# Editing a minibinder against a Kaistia DUF982 protein

The target was a DUF982 domain-containing protein from Kaistia.

Target sequence: MAQRPSISPRMLHHFEPVHVWEGIGKHRAISDVERAAEWLLERWPPAFSDTAAHAAARLACLEAWEDSLPAEYARAAFIVAAREAGILVPEEITGRPGRAGRVVPGR

Starting binder: QEEEAEEAAEEEELFTPEERAILKKMRFEVIFYAVEIYNKYNELEEAREAGETEEAEEIEEEIKELTPEFRRKFLRYMRRLKKFRKEARARLQQ

Predicted structure:
Amino acid sequence: MAQRPSISPRMLHHFEPVHVWEGIGKHRAISDVERAAEWLLERWPPAFSDTAAHAAARLACLEAWEDSLPAEYARAAFIVAAREAGILVPEEITGRPGRAGRVVPGR
Amino acid sequence: QEEEAEEAAEEEELFTPEERAILKKMRFEVIFYAVEIYNKYNELEEAREAGETEEAEEIEEEIKELTPEFRRKFLRYMRRLKKFRKEARARLQQ
Repeated sequence: MAQRPSISPRMLHHFEPVHVWEGIGKHRAISDVERAAEWLLERWPPAFSDTAAHAAARLACLEAWEDSLPAEYARAAFIVAAREAGILVPEEITGRPGRAGRVVPGR
Repeated sequence: QEEEAEEAAEEEELFTPEERAILKKMRFEVIFYAVEIYNKYNELEEAREAGETEEAEEIEEEIKELTPEFRRKFLRYMRRLKKFRKEARARLQQ
């Protein structure tokens, strides 16, 4: 009998990195739906865990993980939540290639 | 905790197909408000970089107007979810 097709590991839940503050002078790159969901659930500032933006980010991660929503939409919702929570790292600090910016070293 | 995730999945299966469809539609409404705010922040940054001060002020006002709508949609979704959870639990206890 025909073997049922296996579900291929999909890298579909990746998105362009989002940098978030983990502590003073420390930041982390978040590049996929699973990591974003983990951050929302386990590492979020508690004062911003009951907001519409936090909830929308969690819902978007769920729908993206189920392939009901493109991963970039989960990224967008995550960025809105991270901005609200004050943990979003600006692009000029990450020093991304191609930016005519400056990196201001920590003091 | 894995037990909480398993309970959530089992609870979703207790909803009727109609209840699940309503909740999914409302979840997408909440998500798309967040995406719209994200897009507005990108438009704001572009306007600021172009030196278009009047346009930037208009976009800032649009963001301020979207924020309470977003909150309202989220609260509406949560109330509906709570209602459907109560109804599902009542069906289980028959």

Every structure and outcome below reflects a computational prediction of the interface, and none was measured in an experiment.

## Mutant 1: F to T at position 70

The binder's F70, in helix 3, rested on target A52, A53 and A56. Changing it to T was predicted to be strongly deleterious. No reliable pose emerged, perhaps because a short, polar side chain could not cover this nonpolar alanine patch.

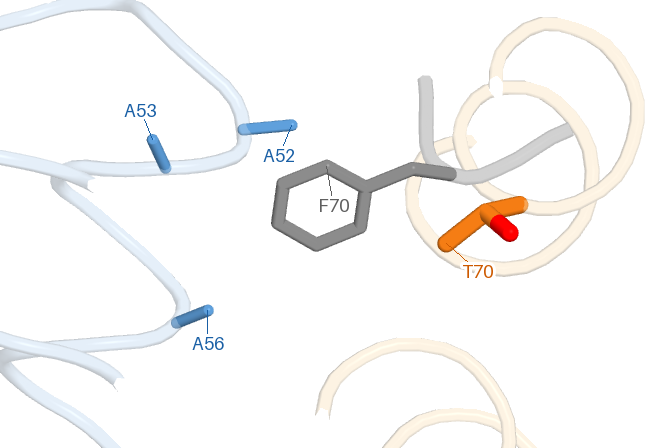
F to T at position 70, laid onto the earlier pose beside target A52, A53 and A56, with the old side chain gray, the new one orange and target residues blue. In every panel, a dashed line is a polar contact in that particular model; a bond that most other predictions lack is treated as absent in the text.

## Mutant 2: R to T at position 80

R80, also in the binder's helix 3, had no steady contact with the target. With T there, the mutant ranked about level with the starting design and was not kept. T80 also stayed clear of the target, which probably explained the indifference.

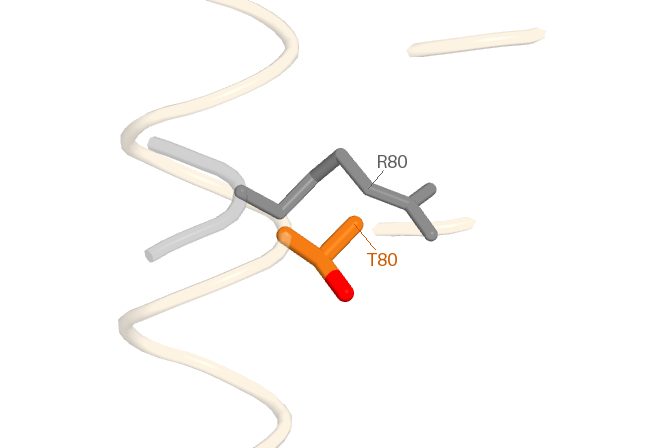
R to T at position 80, with no target residue near enough to draw.

## Mutant 3: F to Y at position 28

In helix 2, the binder's F28 lay against target E63, S68 and L69. The edit to Y was predicted to be neutral and was dropped. Y28 still touched E63 and L69, and made hydrogen bonds to E63 and the S68 backbone. These may only have repaid the cost of taking a hydroxyl out of water.

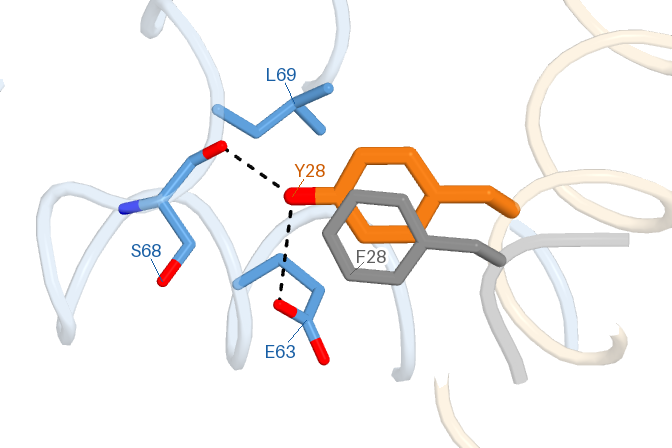
F to Y at position 28, with target E63, S68 and L69.

## Mutant 4: E to A at position 6 and F to N at position 32

The binder's E6, in helix 1, made no lasting target contact, while F32, in helix 2, leaned on target L69 and Y73. Together, the edits were predicted to stabilize the complex, and this mutant became the best design so far.

A6 remained off the interface. N32 gave up the ring's contacts and hydrogen-bonded to the backbone of target G106, and binder E4 gained contact with target L41. An amide may suit the exposed backbone of that loop, and alanine may have favored the binder's helix, but neither edit was tested alone.

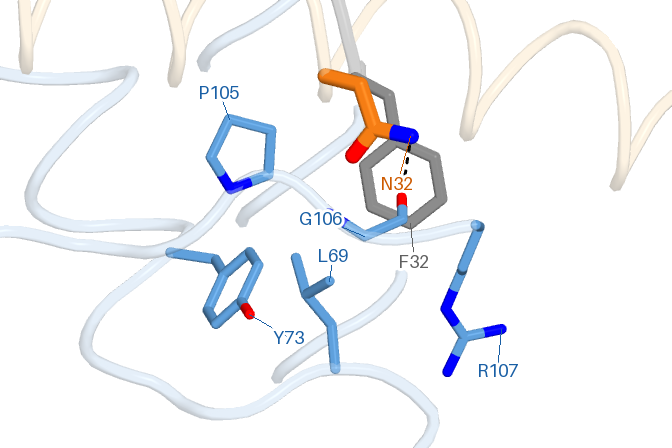
F to N at position 32, with target L69, Y73, P105, G106 and R107.

## Mutant 5: A to T at position 34

The binder's A34, in helix 2, faced target A77. The T mutant scored far below the best design so far. T34 still reached A77, but the pose shifted, separating binder E4 from target L41 and binder F74 from target T51. There was probably too little room for a branched side chain.

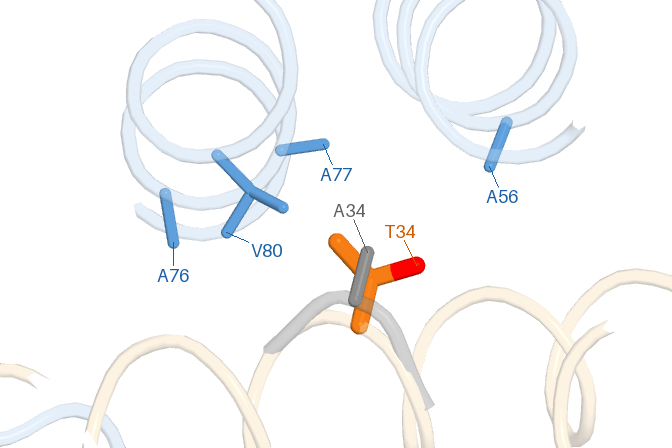
A to T at position 34, with target A56, A76, A77 and V80.

## Mutant 6: A to E at position 5

A5, in the binder's helix 1, did not regularly touch the target. Substituting E left the ranking essentially unchanged, so A5 stayed. E5 found no partner either. Binder E4 lost its contact with target L41, which suggested that this contact mattered little.

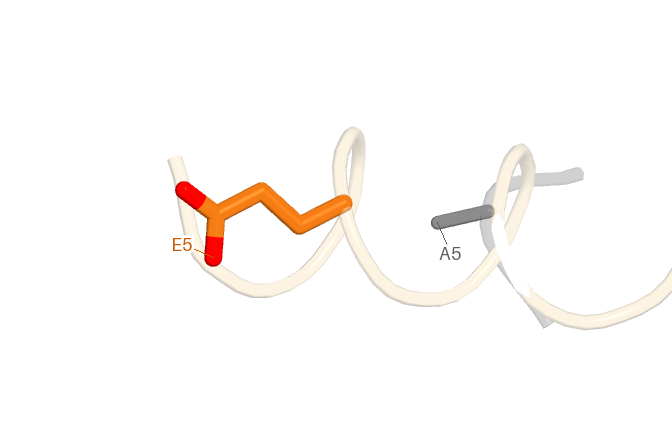
A to E at position 5, with the old binder laid onto the new pose and no target residue near enough to draw.

## Mutant 7: R to Y at position 27

The binder's R27, in helix 2, lay along target L59 and formed a salt bridge with target E63. Y was predicted to destabilize the complex severely, and the binder could not be placed with confidence. Arginine offers both a nonpolar stem and a positive tip, and a rigid, uncharged ring presumably could not fill both roles.

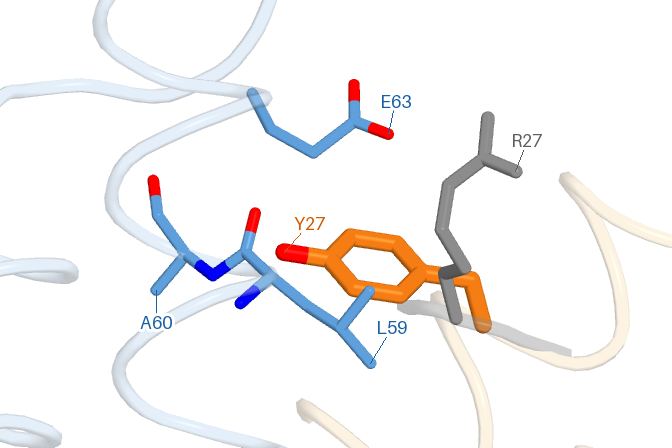
R to Y at position 27, laid onto the earlier pose beside target L59, A60 and E63.

## Mutant 8: Y to H at position 38 and N to I at position 39

In helix 2, the binder's Y38 hydrogen-bonded to target R75 and touched A76, I79 and V103. Its neighbor N39 hydrogen-bonded to the backbone of target V103. The double mutant ranked lower than the best design so far.

H38 retained only A76 and I79, and I39 had no steady contact. The pose shifted, and binder E4 left target L41. Losing the hydrogen bonds was a plausible cause, though the two edits could not be judged separately.

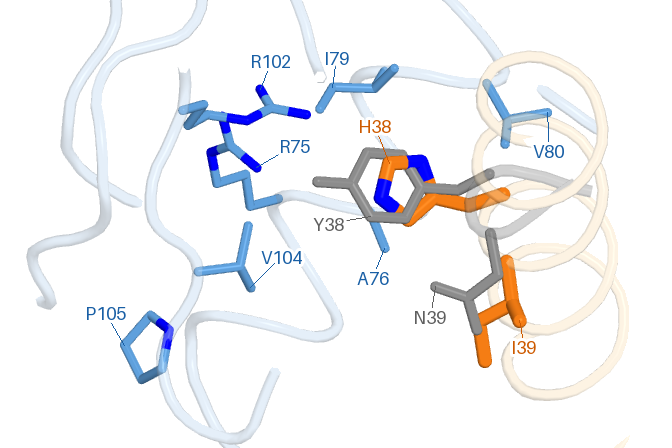
Y to H at position 38 and N to I at position 39, with target R75, A76, I79, V80, R102, V104 and P105.

## Mutant 9: F to S at position 70

This edit replaced the binder's F70, still seated on target A52, A53 and A56, with S. The mutant ranked far lower than the best design so far. As with T, no dependable pose was found, again suggesting that a small hydroxyl-bearing residue left the alanine patch poorly covered.

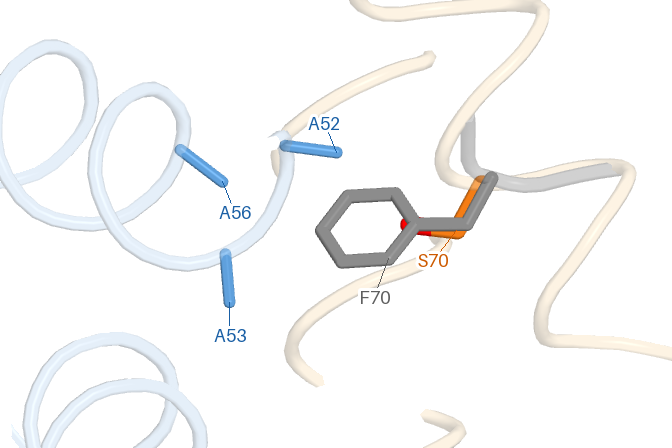
F to S at position 70, laid onto the earlier pose beside target A52, A53 and A56.

## Mutant 10: E to N at position 4 and I to V at position 37

The binder's E4, in helix 1, touched target L41 and formed a salt bridge with R58. Binder I37, in helix 2, met target V80. The pair of edits was predicted to be deleterious. N4 only grazed L41 and R58, while V37 kept its contact with V80. The lost charge, the smaller nonpolar side chain or both could have been responsible.

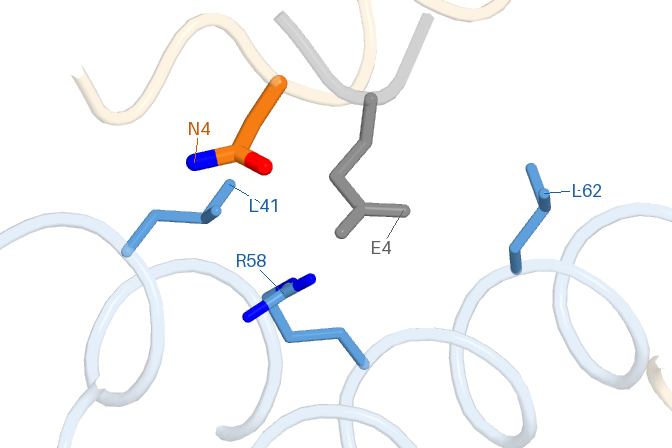
E to N at position 4, with target L41, R58 and L62.

## Mutant 11: A to L at position 34

The binder's A34, opposite target A77, was changed to L. This mutant scored far below the best design so far. The binder adopted a different pose, in which L34 merely brushed target L62. Taken with the T mutant, this pointed to a close approach between helices that left little space beyond a methyl group.

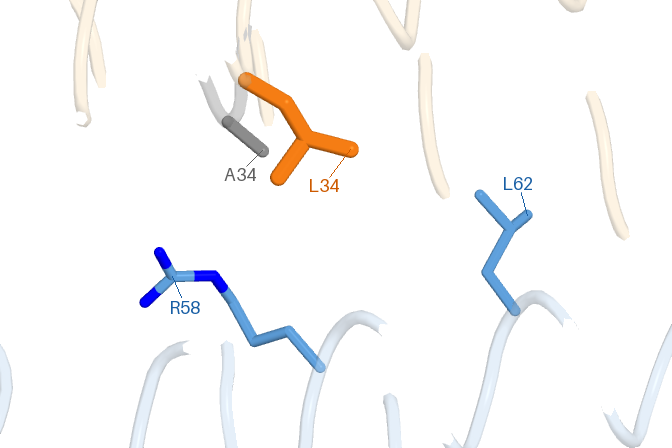
A to L at position 34, with the old binder laid onto the new pose and target R58 and L62 drawn.

## Mutant 12: F to L at position 70

Here L replaced the binder's F70 over target A52, A53 and A56. The edit was predicted to be beneficial and was carried into the new best design so far.

L70 touched A52 and A53 but not A56. Binder V30 gained contact with target L59, and binder I31 with target E63, while the contacts of binder E4 with target L41 and binder F74 with target T51 disappeared. Unlike T or S, leucine offered a sizable nonpolar surface, and being smaller than F it may have let helix 2 settle closer.

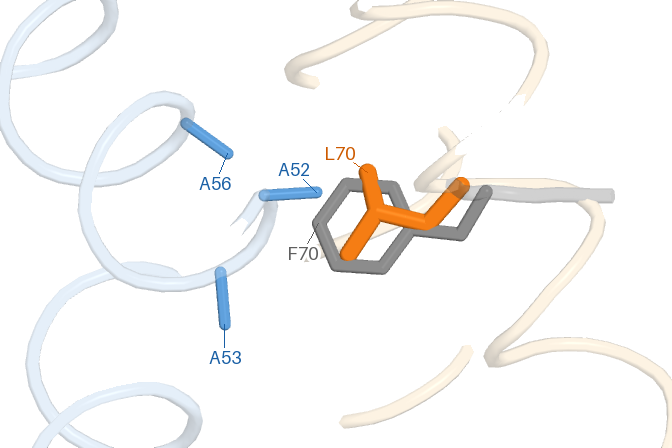
F to L at position 70, with target A52, A53 and A56.

## Mutant 13: I to A at position 31

The binder's I31, in helix 2, nestled among target L59, A60, E63 and L69. Trimming it to A was predicted to be highly destabilizing to the complex. A31 reached only A60, probably leaving a gap in the interface. Binder K24 gained a salt bridge to target E66, and binder R27 gained packing against target L62 and E63, but these did not compensate.

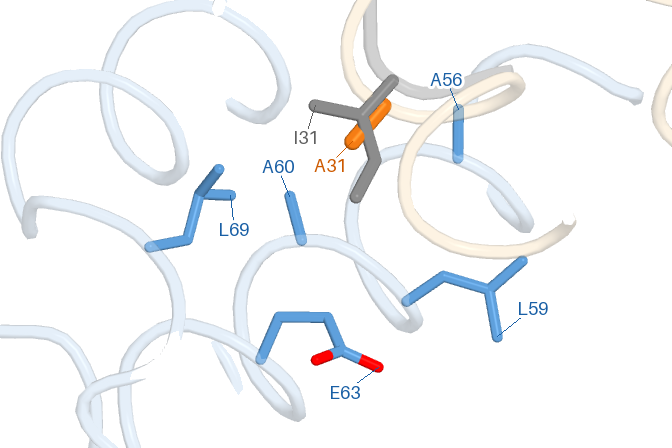
I to A at position 31, with target A56, L59, A60, E63 and L69.

## Mutant 14: F to N at position 74

In helix 3, the binder's F74 contacted target A52 and A55. The N mutant scored above the best design so far and took its place. N74 touched only A52, so the contacts did not explain the gain. Possibly a large ring was awkward here and a smaller, polar residue fitted more easily.

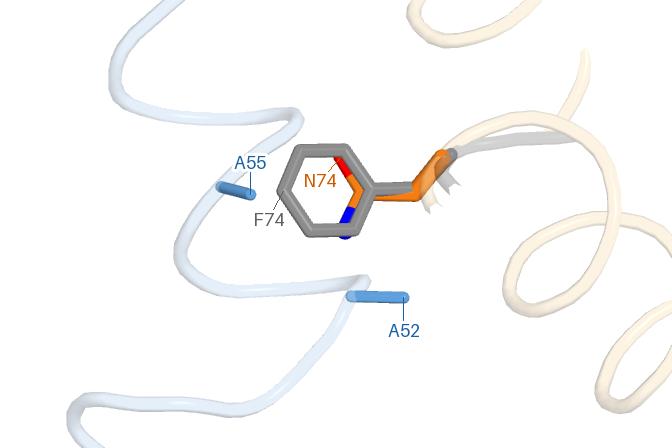
F to N at position 74, with target A52 and A55.

## Mutant 15: F to Y at position 28

The binder's F28, still against target E63, S68 and L69, was changed to Y in the updated design. The prediction was again neutral, and F28 was retained. Y28 touched target E63, L69 and R107 and hydrogen-bonded to the S68 backbone. The shared ring seemed to matter more than the hydroxyl.

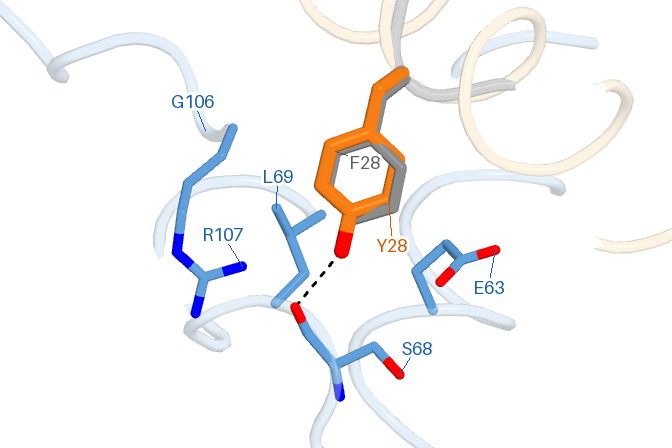
F to Y at position 28, with target E63, S68, L69, G106 and R107.

## Mutant 16: A to W at position 8

The binder's A8, in helix 1, only skimmed target L62 and E66. With W, the mutant ranked about even with the best design so far and was set aside. W8 made fuller contact with both residues, but surface added at this apparently peripheral site brought no predicted benefit.

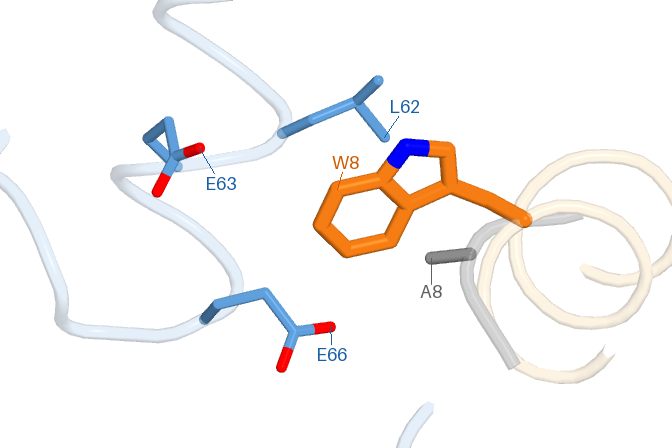
A to W at position 8, with target L62, E63 and E66.

## Mutant 17: N to D at position 42

N42, in the binder's helix 2, had a glancing contact with target A100. The edit to D was predicted to be neutral and was not adopted. D42 had no steady partner, and binder E45 came near the like-charged target E91. Both changes were probably too marginal to matter.

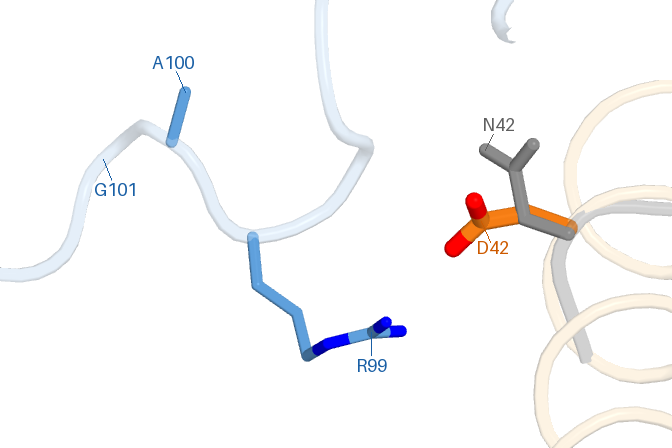
N to D at position 42, with target R99, A100 and G101.

## Mutant 18: Q to N at position 1 and I to S at position 31

Q1, at the binder's N-terminus, touched target E34, and binder I31 sat among target L59, A60, E63 and L69. The double mutant ranked far below the best design so far.

N1 touched target E38 instead, and S31 barely reached L59, A60 and L69. Binder R27 gained packing with target E63 and binder L70 with target A56, while binder N74 lost target A52 and binder E45 approached target E91. Given the earlier result with A at position 31, losing isoleucine was the likelier cause, though these two edits were not separated.

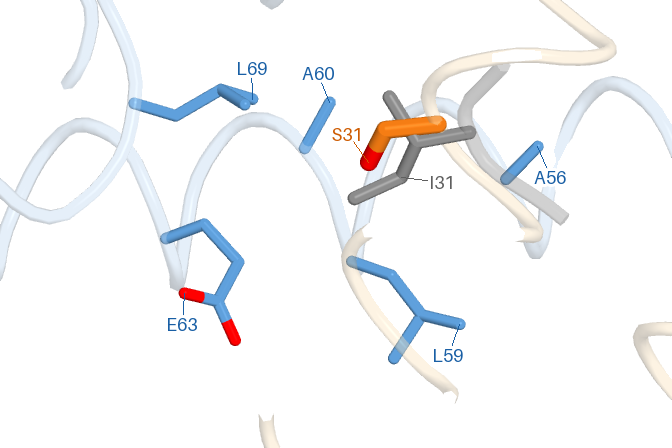
I to S at position 31, with target A56, L59, A60, E63 and L69.

## The final design

Mutant 14 was the best design overall. It carried E to A at position 6, F to N at position 32, F to L at position 70 and F to N at position 74. It ranked far higher than the starting design, and its interface was predicted with confidence.

Final binder: QEEEAAEAAEEEELFTPEERAILKKMRFEVINYAVEIYNKYNELEEAREAGETEEAEEIEEEIKELTPELRRKNLRYMRRLKKFRKEARARLQQ

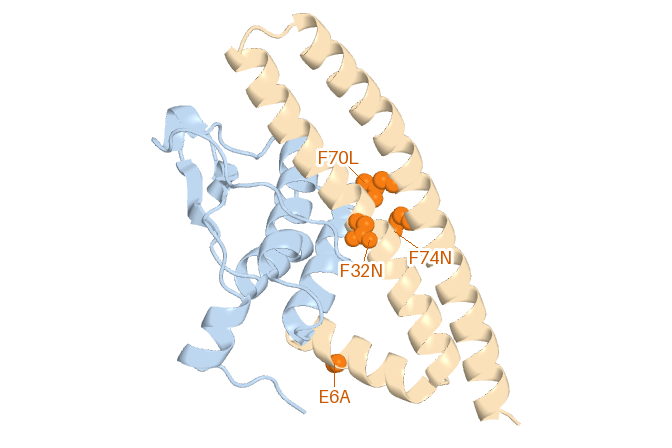
The whole final complex, with the target pale blue, the binder pale orange and the side chains that differ from the start as orange spheres.

## What this target wants from a binder

The predictions favored a binder whose helix 2 fitted closely against the target's helices, supported by helix 3. At binder position 27, they favored arginine, spanning target L59 and E63. Position 31 needed a bulky nonpolar side chain such as I beside target L59, A60 and L69, whereas position 34 needed to stay as small as A opposite target A77. At position 70, over target A52 and A53, L was preferred to F, and both were far ahead of T or S.

Larger was not always better. N outranked F at binder position 74, and N at position 32, which touched target P105 in the final model, arrived in a beneficial pair of edits. F and Y served equally at position 28. Keeping binder Y38 with N39, and E4 with I37, was also favored, although these were tested only in pairs. The final model included salt bridges from binder K24, E43 and E49 to target E63, R102 and R99, respectively, but these binder positions were never edited.

The edits tried at binder positions 5, 8, 42 and 80 made little difference. The predictions argued most strongly against trading away the arginine at position 27, shrinking position 31, enlarging position 34 or placing a small polar residue at position 70.